# Shaping a minibinder for a STAS/SEC14 domain-containing protein

The target is a STAS/SEC14 domain-containing protein from Gammaproteobacteria.

Target sequence: MTIEVRLEKLLLVIHGEYDIEVSKGLIKVTVSGAFNDLGAKALTTELKAAIVALNQTPFVMLGDLLDFNGGTPEVFAESDDFNAWLNSQNMIAKALIFTSPIHIAIEKSLVKSKATQNIQYFENEHTALKWLDAQVDKFNAKLA

Starting binder sequence: SEELDKLIKKTKEELKQKVFALIDADTDDAEEEFQKLKNEVMRKVLAFKDENGQEGRKFAIKIMTLVFQLEEIFLEHMREWRARQ

In silico complex, binder last:
């Protein structure tokens, strides 16, 4: 079986939609729908690429999970593996947009690698971005 | 831009062809050669990103994503190949 056939089969079974926007010092991720293991792996692989492409430059992340409809147990395991890797990267802060305290509690329980991160939860993008800006200012003042 | 998309497509095809060649060679040296290829690609992609702003960032993300996907496939192939020896 050729690599092209393996890649094609992988794409046919991906569940979950995501968008990654990279601007100066900010990686914004929007997720929607229900994810399977292959969808989670596609997302984390592209996120890893976006972070590595920063070449050690400090950054903040914004995750918009308002339309995230959950996933299989393997999705949370993949998220935990990704976040373990992320803990060795130059992330200043991460803001997550959620509307449900129950969903936040479940994610914290299943994605334990987030426990040491500078992370905060918000109900909307405006307050999330305001907090991230403050985190960047705090980081830059510490370097001065 | 359309020119950037063409470059991404061409670079992806060249990378796939090089990785296919390493898989088809079925040698003990294939992992070392893959690591050399990966290191060279990553270095060149970062240099392109540094020289080309936002378009360079898009290029780097697209190519690095493929590198990581191919690495997973390549390493699985090498495990299977070694099991057959």
């Amino acid at each position: 079986m050729t690599i092209e056939v393996r890649l094609e089969k992988l794409l046919l079974v991906i569940h979950g939609e995501y968008d990654i926007e990279v601007s100066k010092g900010l990686i914004k991720v929007t997720v929607s729908g229900a994810f399977n293991d292959l969808g989670a792996k596609a997302l984390t692989t592209e996120l890893k690429a976006a972070i590595v492409a920063l070449n050690q430059t400090p950054f903040v992340m914004l995750g918009d999970l308002l339309d995230f409809n959950g996933g299989t147990p393997e999705v949370f395991a993949e998220s935990d593996d990704f976040n373990a890797w992320l803990n060795s990267q130059n992330m200043i802060a991460k803001a997550l947009i959620f509307t449900s305290p129950i969903h936040i509690a479940i994610e914290k329980s299943l994605v334990k690698s987030k426990a040491t991160q500078n992370i905060q939860y918000f109900e909307n993008e405006h307050t999330a971005l305001k907090w991230l800006d403050a985190q960047v200012d705090k980081f830059n003042a510490k370097l001065a | 831009s359309e020119e950037l998309d063409k470059l991404i497509k061409k670079t992806k095809e060249e990378l796939k062809q090089k990785v296919f060649a390493l898989i088809d060679a079925d040698t003990d040296d294939a992992e070392e050669e893959f690591q050399k290829l990966k290191n060279e690609v990553m270095r060149k992609v970062l240099a392109f990103k540094d020289e080309n702003g936002q378009e360079g960032r898009k290029f780097a993300i697209k190519i690095m994503t493929l590198v990581f996907q191919l690495e997973e496939i390549f390493l699985e192939h090498m495990r299977e190949w070694r099991a057959r020896q």

All structures and binding outcomes here are computational predictions, not laboratory measurements.

## The binder's second and third helices

Binder Ala60, in helix 3, only grazes target Ala53. What happens on changing Ala60 to Tyr?

Prediction: The variant ranks far lower than the starting design, which remains the incumbent, or best design so far. No reliable placement on the target emerges, perhaps because a site that fits a methyl group has no room for an aromatic ring.

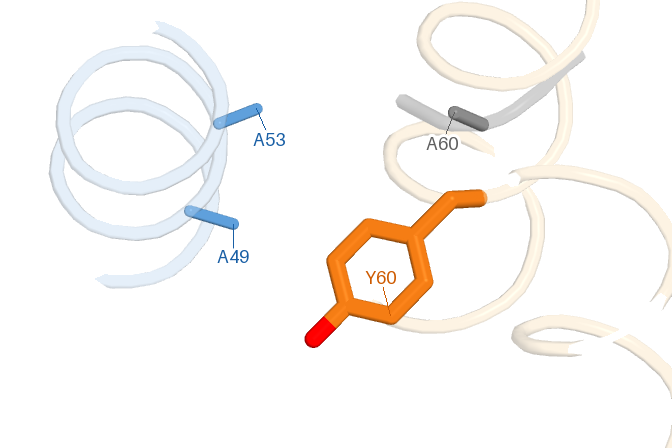
Binder Ala60 to Tyr near target Ala49 and Ala53, with the old side chain in gray, the new one in orange and target residues in blue. In every panel, a dashed line is a polar contact in that particular model; the text counts only contacts that most of the models share.

Farther along helix 3, binder Glu72 makes marginal contact with target Lys41. How does Glu72 to Asp fare?

Prediction: This design is predicted to bind better and becomes the incumbent. Asp72 forms a salt bridge with target Lys41, and binder Phe68 gains contact with target Val52. Aspartate is one carbon shorter, which seems to place the same negative charge more suitably.

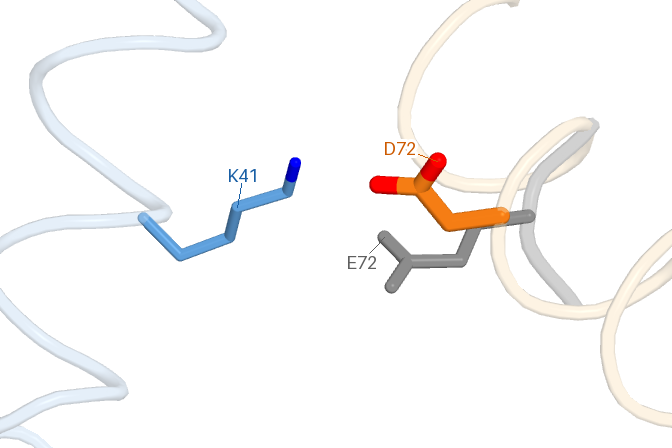
Binder Glu72 to Asp beside target Lys41.

Binder Met64, also in helix 3, lies against target Ala49, Val52 and Ala53. What does Met64 to Trp do?

Prediction: The substitution is predicted to be very damaging, and the complex has no dependable arrangement. Flexible methionine can mould itself to these small hydrophobic residues, whereas a rigid, bulky indole probably cannot.

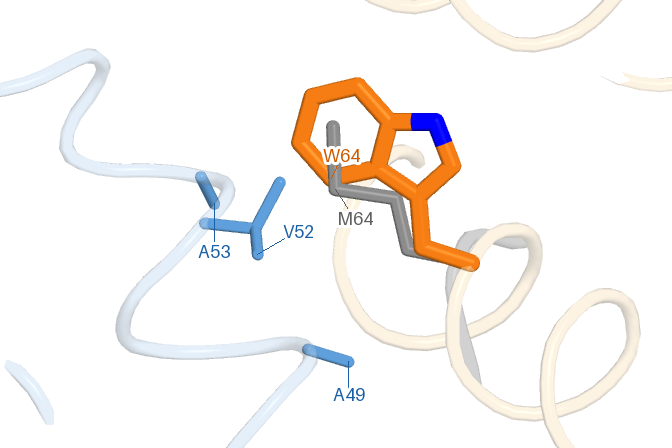
Binder Met64 to Trp with target Ala49, Val52 and Ala53.

From helix 2, binder Leu46 touches target Ala53 and the loop residue Asn55. What comes of Leu46 to Val?

Prediction: It ranks much lower, with no trustworthy binding geometry, so Leu46 stays. Valine is still hydrophobic, but it may be too short to reach this patch, and it is less comfortable in a helix.

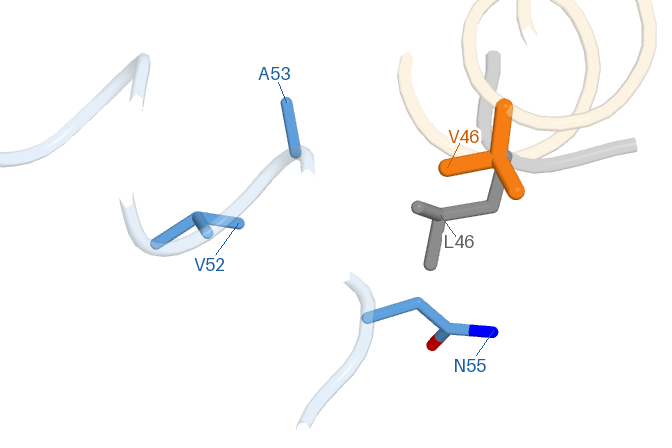
Binder Leu46 to Val near target Val52, Ala53 and Asn55.

Binder Gln54, in helix 3, brushes Val22 on a target strand. What is the effect of Gln54 to Trp?

Prediction: The variant is predicted to bind worse and is dropped. Trp54 does settle against target Val22, so the contacts alone do not explain the decline.

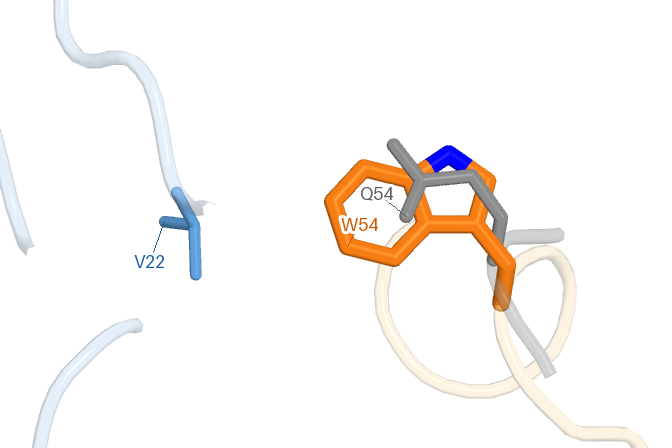
Binder Gln54 to Trp beside target Val22.

The ring of binder Phe68, in helix 3, rests on target Lys48, Ala49 and Val52. How does Phe68 to Glu compare?

Prediction: This step ranks far below the incumbent and yields no convincing complex. A glutamate could in principle pair with target Lys48, but that possibility apparently cannot replace the ring's broad nonpolar surface.

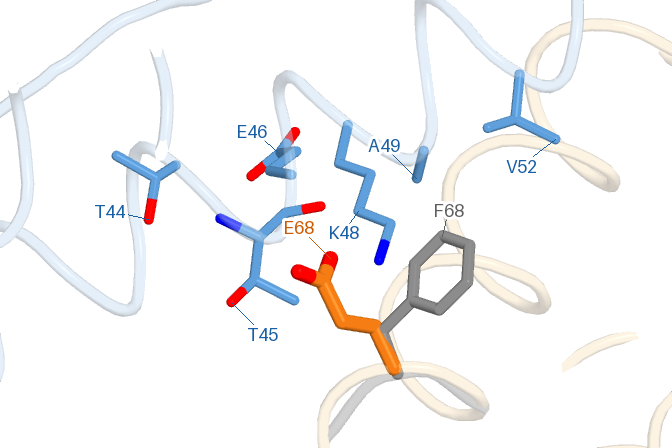
Binder Phe68 to Glu, laid onto the earlier design's pose, near target Thr45, Lys48, Ala49 and Val52.

One helical turn away, binder Thr65 sits against target Glu46. What follows from Thr65 to Lys?

Prediction: The design is predicted to bind much more weakly, and its position on the target is uncertain. Lysine complements the glutamate's charge, but its length may be hard to accommodate here.

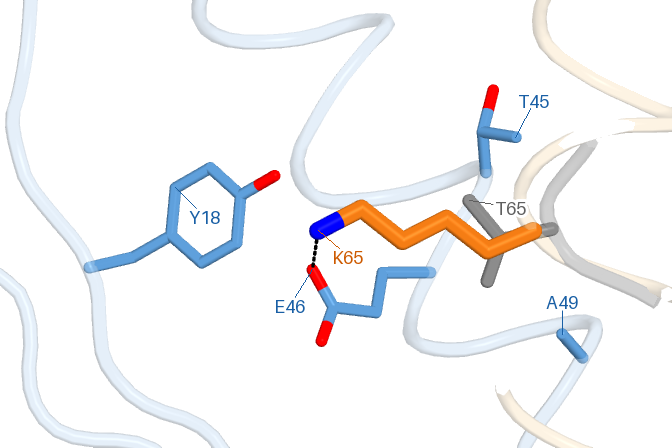
Binder Thr65 to Lys with target Tyr18, Thr45, Glu46 and Ala49.

## Around the target's Ile3

Binder Phe20, in helix 1, leans on Ile3 in the target's N-terminal helix. What happens with Phe20 to Gln?

Prediction: The substitution is predicted to be advantageous and joins Asp72 in the incumbent. Gln20 keeps the contact with target Ile3 and adds a hydrogen bond to its backbone, while binder Val19 and Leu70 also close in on Ile3. The amide probably helps by satisfying a polar backbone group, which a phenyl ring cannot do well.

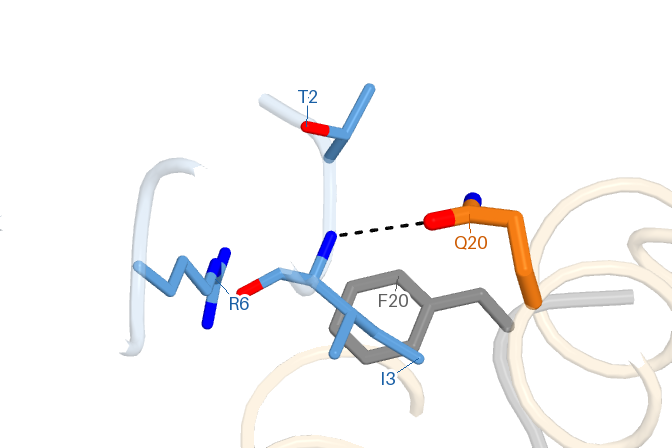
Binder Phe20 to Gln near target Thr2, Ile3 and Arg6.

Binder Ile23, on the next turn of helix 1, also contacts target Ile3. How does Ile23 to Phe fare?

Prediction: It ranks about the same, and the incumbent keeps Ile23. Phe23 reaches target Arg6 as well as Ile3, and binder Leu66 meets target Leu7. Extra contact evidently need not improve a design.

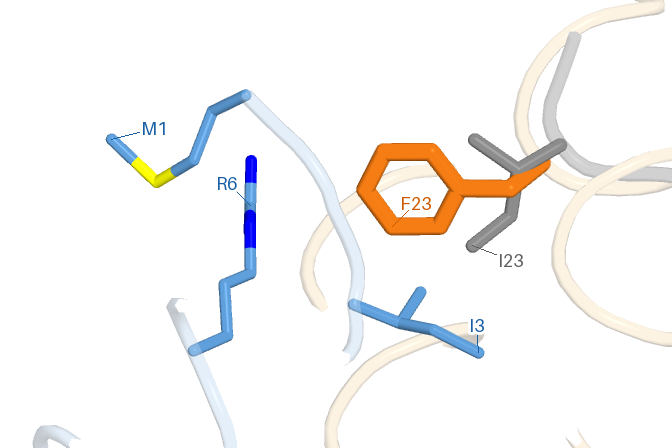
Binder Ile23 to Phe with target Met1, Ile3 and Arg6.

## Polar side chains across the interface

Binder Arg57, in helix 3, lies alongside target Val22. What does Arg57 to Asn do?

Prediction: The change is predicted to be tolerated, but brings no gain and is not kept. Asn57 has no lasting contact with the target, which suggests that the arginine adds little overall.

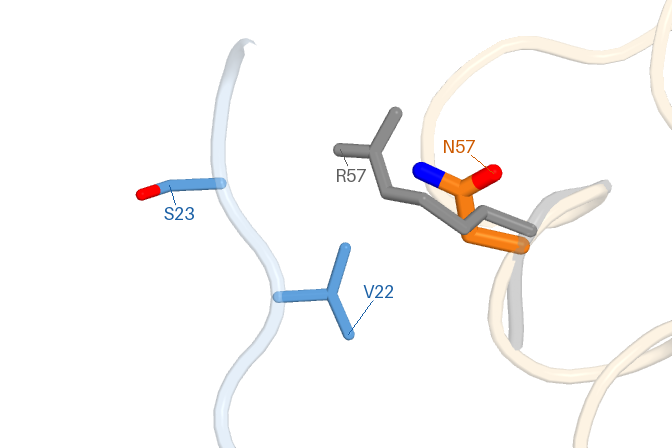
Binder Arg57 to Asn near target Val22 and Ser23.

In helix 2, binder Lys49 presses against target Ala53. What comes of Lys49 to Met?

Prediction: This variant is predicted to bind far worse and cannot be placed with confidence. Methionine offers a long chain without the amino group. Lys49 hydrogen-bonds to the backbone of target Ala53 in the starting design, so its polar tip may matter, though that bond is not evident in the incumbent.

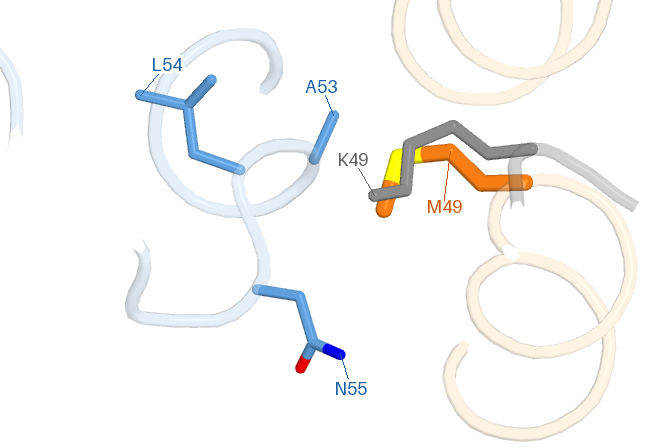
Binder Lys49 to Met beside target Ala53, Leu54 and Asn55.

Binder Glu13, in helix 1, sits close to another negative charge, target Glu4. What is the effect of Glu13 to Tyr?

Prediction: The ranking is essentially unchanged, and Glu13 stays. Tyrosine removes the like-charge pairing but finds no consistent partner on the target. Any repulsion here is probably mild.

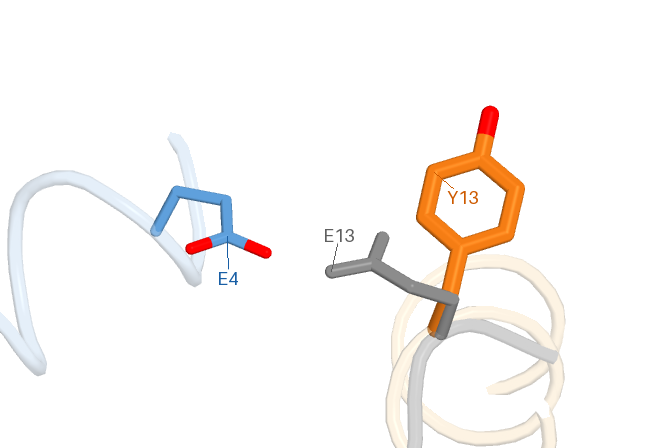
Binder Glu13 to Tyr near target Glu4.

In the current incumbent, binder Thr65 only skims target Thr45, Glu46 and Ala49. How does Thr65 to Trp compare?

Prediction: It ranks far lower, without a well-defined complex. Both lysine and tryptophan fare badly despite their different chemistry, which points to limited space opposite the target helix.

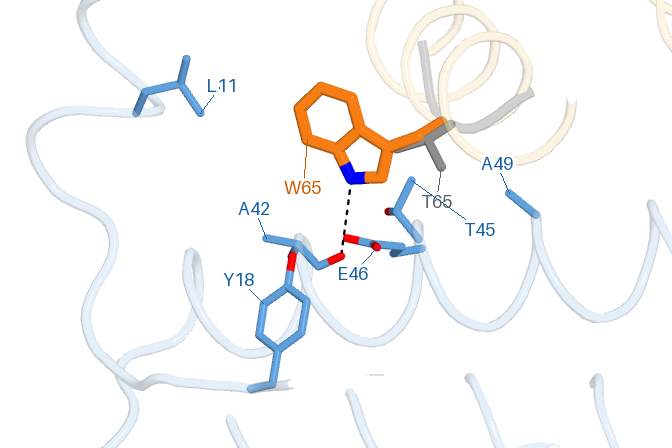
Binder Thr65 to Trp among target Leu11, Tyr18, Ala42, Thr45, Glu46 and Ala49.

Binder Gln20 touches target Ile3 and hydrogen-bonds to its backbone. What follows from Gln20 to Met?

Prediction: The design is predicted to bind much more weakly, so Gln20 is retained. Met20 still touches target Ile3, but the hydrogen bond goes, as does binder Lys16's contact with Ile3. With both phenylalanine and methionine ranking below glutamine, the amide looks like the useful feature.

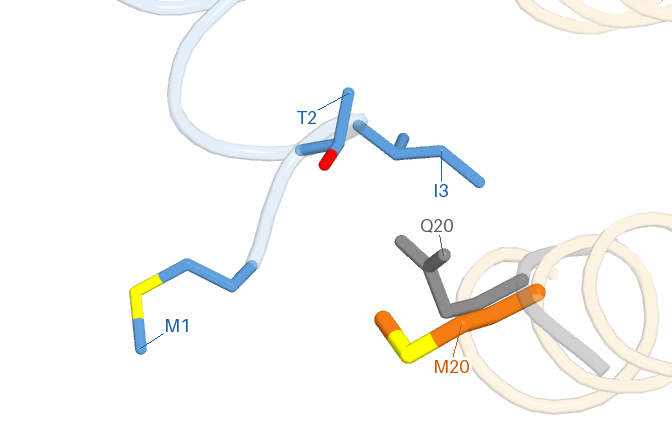
Binder Gln20 to Met with target Met1, Thr2 and Ile3.

Binder Asp72 holds the salt bridge to target Lys41. What happens with Asp72 to Pro?

Prediction: This step is predicted to be severely damaging. Pro72 makes no persistent target contact, although binder Gln54 gains a hydrogen bond to the backbone of target Val22 and binder Ile61 meets target Ala49. Proline removes the charge and probably also distorts helix 3, and the two costs cannot be separated here.

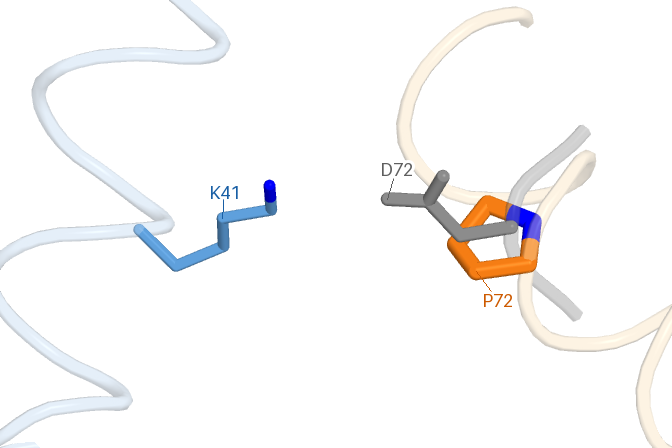
Binder Asp72 to Pro beside target Lys41.

Late in helix 3, binder Glu80 forms a salt bridge with target Arg6. What does Glu80 to Asp do?

Prediction: The variant ranks about level with the incumbent and is not carried forward. Asp80 loses hold of the target, but binder Glu76 takes over the bridge to target Arg6, plausibly offsetting the loss.

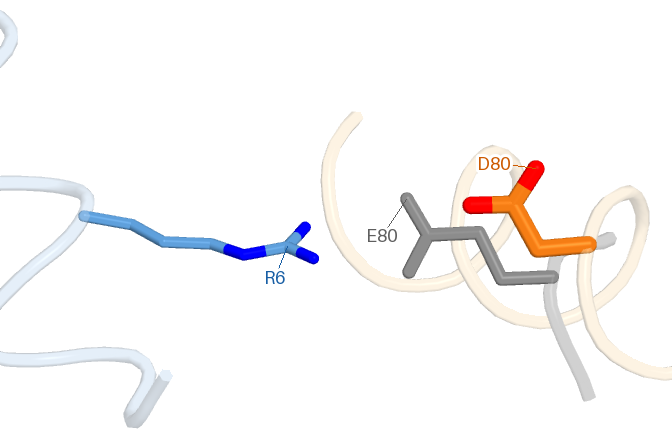
Binder Glu80 to Asp near target Arg6.

## The target's Val22 and the helix beside it

Binder Arg57 still lies against target Val22. How does Arg57 to Leu fare?

Prediction: This design is predicted to bind more tightly and becomes the incumbent. Leu57 nestles against target Val22, Ala53 and Leu54. Binder Gln54 also hydrogen-bonds to the backbone of target Val22, and binder Gln20 reaches target Thr2. Leucine likely suits this hydrophobic patch better than either charged arginine or polar asparagine.

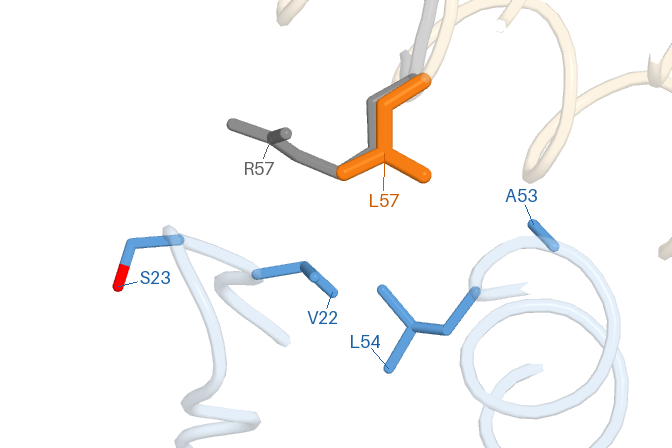
Binder Arg57 to Leu with target Val22, Ser23, Ala53 and Leu54.

In this incumbent, binder Phe68 covers target Lys48 and Ala49. What does Phe68 to Glu do in the new setting?

Prediction: Again it ranks far lower. Glu68 touches target Thr45 instead, and binder Lys62 pairs with target Glu46. However, binder Leu46 leaves target Ala53 and Asn55, and binder Asp72 loses its bridge to target Lys41. The ring appears to help seat the wider interface.

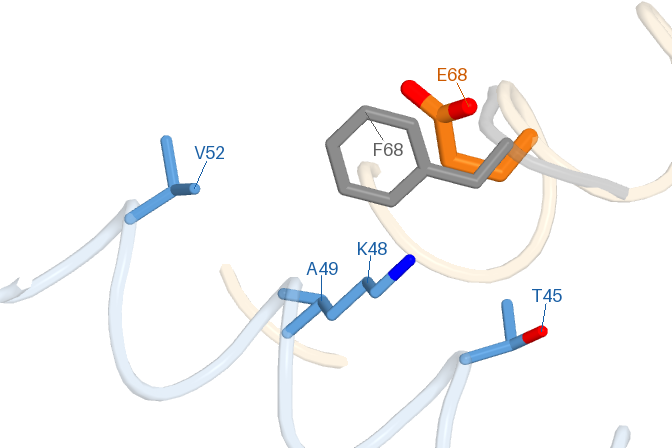
Binder Phe68 to Glu near target Thr45, Lys48, Ala49 and Val52.

Binder Lys49 continues to rest on target Ala53. What comes of Lys49 to Thr?

Prediction: The variant is predicted to bind much worse, and Lys49 stays. Thr49 scarcely reaches target Ala53. Binder Met64 loses target Val52 and Ala53, and binder Gln20 loses target Thr2. New contacts from binder Lys16 to target Glu4, and from binder Met42 and Phe68 to target Val52, do not compensate. Together with the methionine result, this suggests that the position needs both reach and a charged or polar tip.

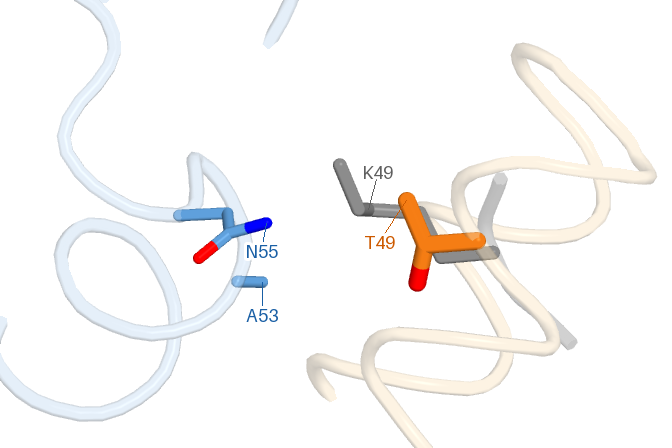
Binder Lys49 to Thr beside target Ala53 and Asn55.

## The whole interface

The best design overall carries Phe20 to Gln, Arg57 to Leu and Glu72 to Asp. It ranks far higher than the start, and its interface is predicted with confidence.

Final binder sequence: SEELDKLIKKTKEELKQKVQALIDADTDDAEEEFQKLKNEVMRKVLAFKDENGQEGLKFAIKIMTLVFQLEDIFLEHMREWRARQ

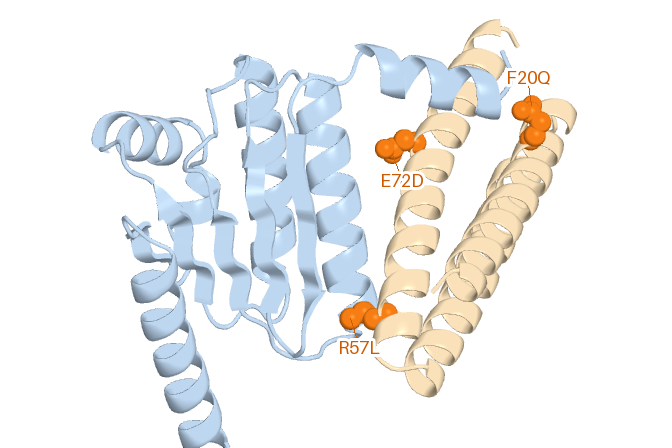
The final complex, with the target in pale blue, the binder in pale orange and the side chains that differ from the start as orange spheres.

The predictions favor a hydrophobic binder face over the target's Lys48 to Leu54 stretch and neighbouring Val22. Binder Leu46, Leu57, Ile61, Met64 and Phe68 supply it, and shape appears to matter: leucine's reach at 46, an aliphatic chain at 57, flexibility at 64 and a nonpolar ring at 68. In a second patch, binder Val19, Ile23 and Leu70 gather around target Ile3.

They also favor well-placed polar groups on the binder: glutamine at 20 for the backbone of target Ile3, a short acid at 72 for target Lys41, and lysine at 49 beside target Ala53. Binder positions 13, 23 and 80 tolerate the substitutions tried.

The changes they disfavor are large side chains at binder positions 60 and 65, tryptophan at 54 or 64, shortening at 46, an acid at 68, proline at 72, and loss of the amide at 20 or the lysine at 49.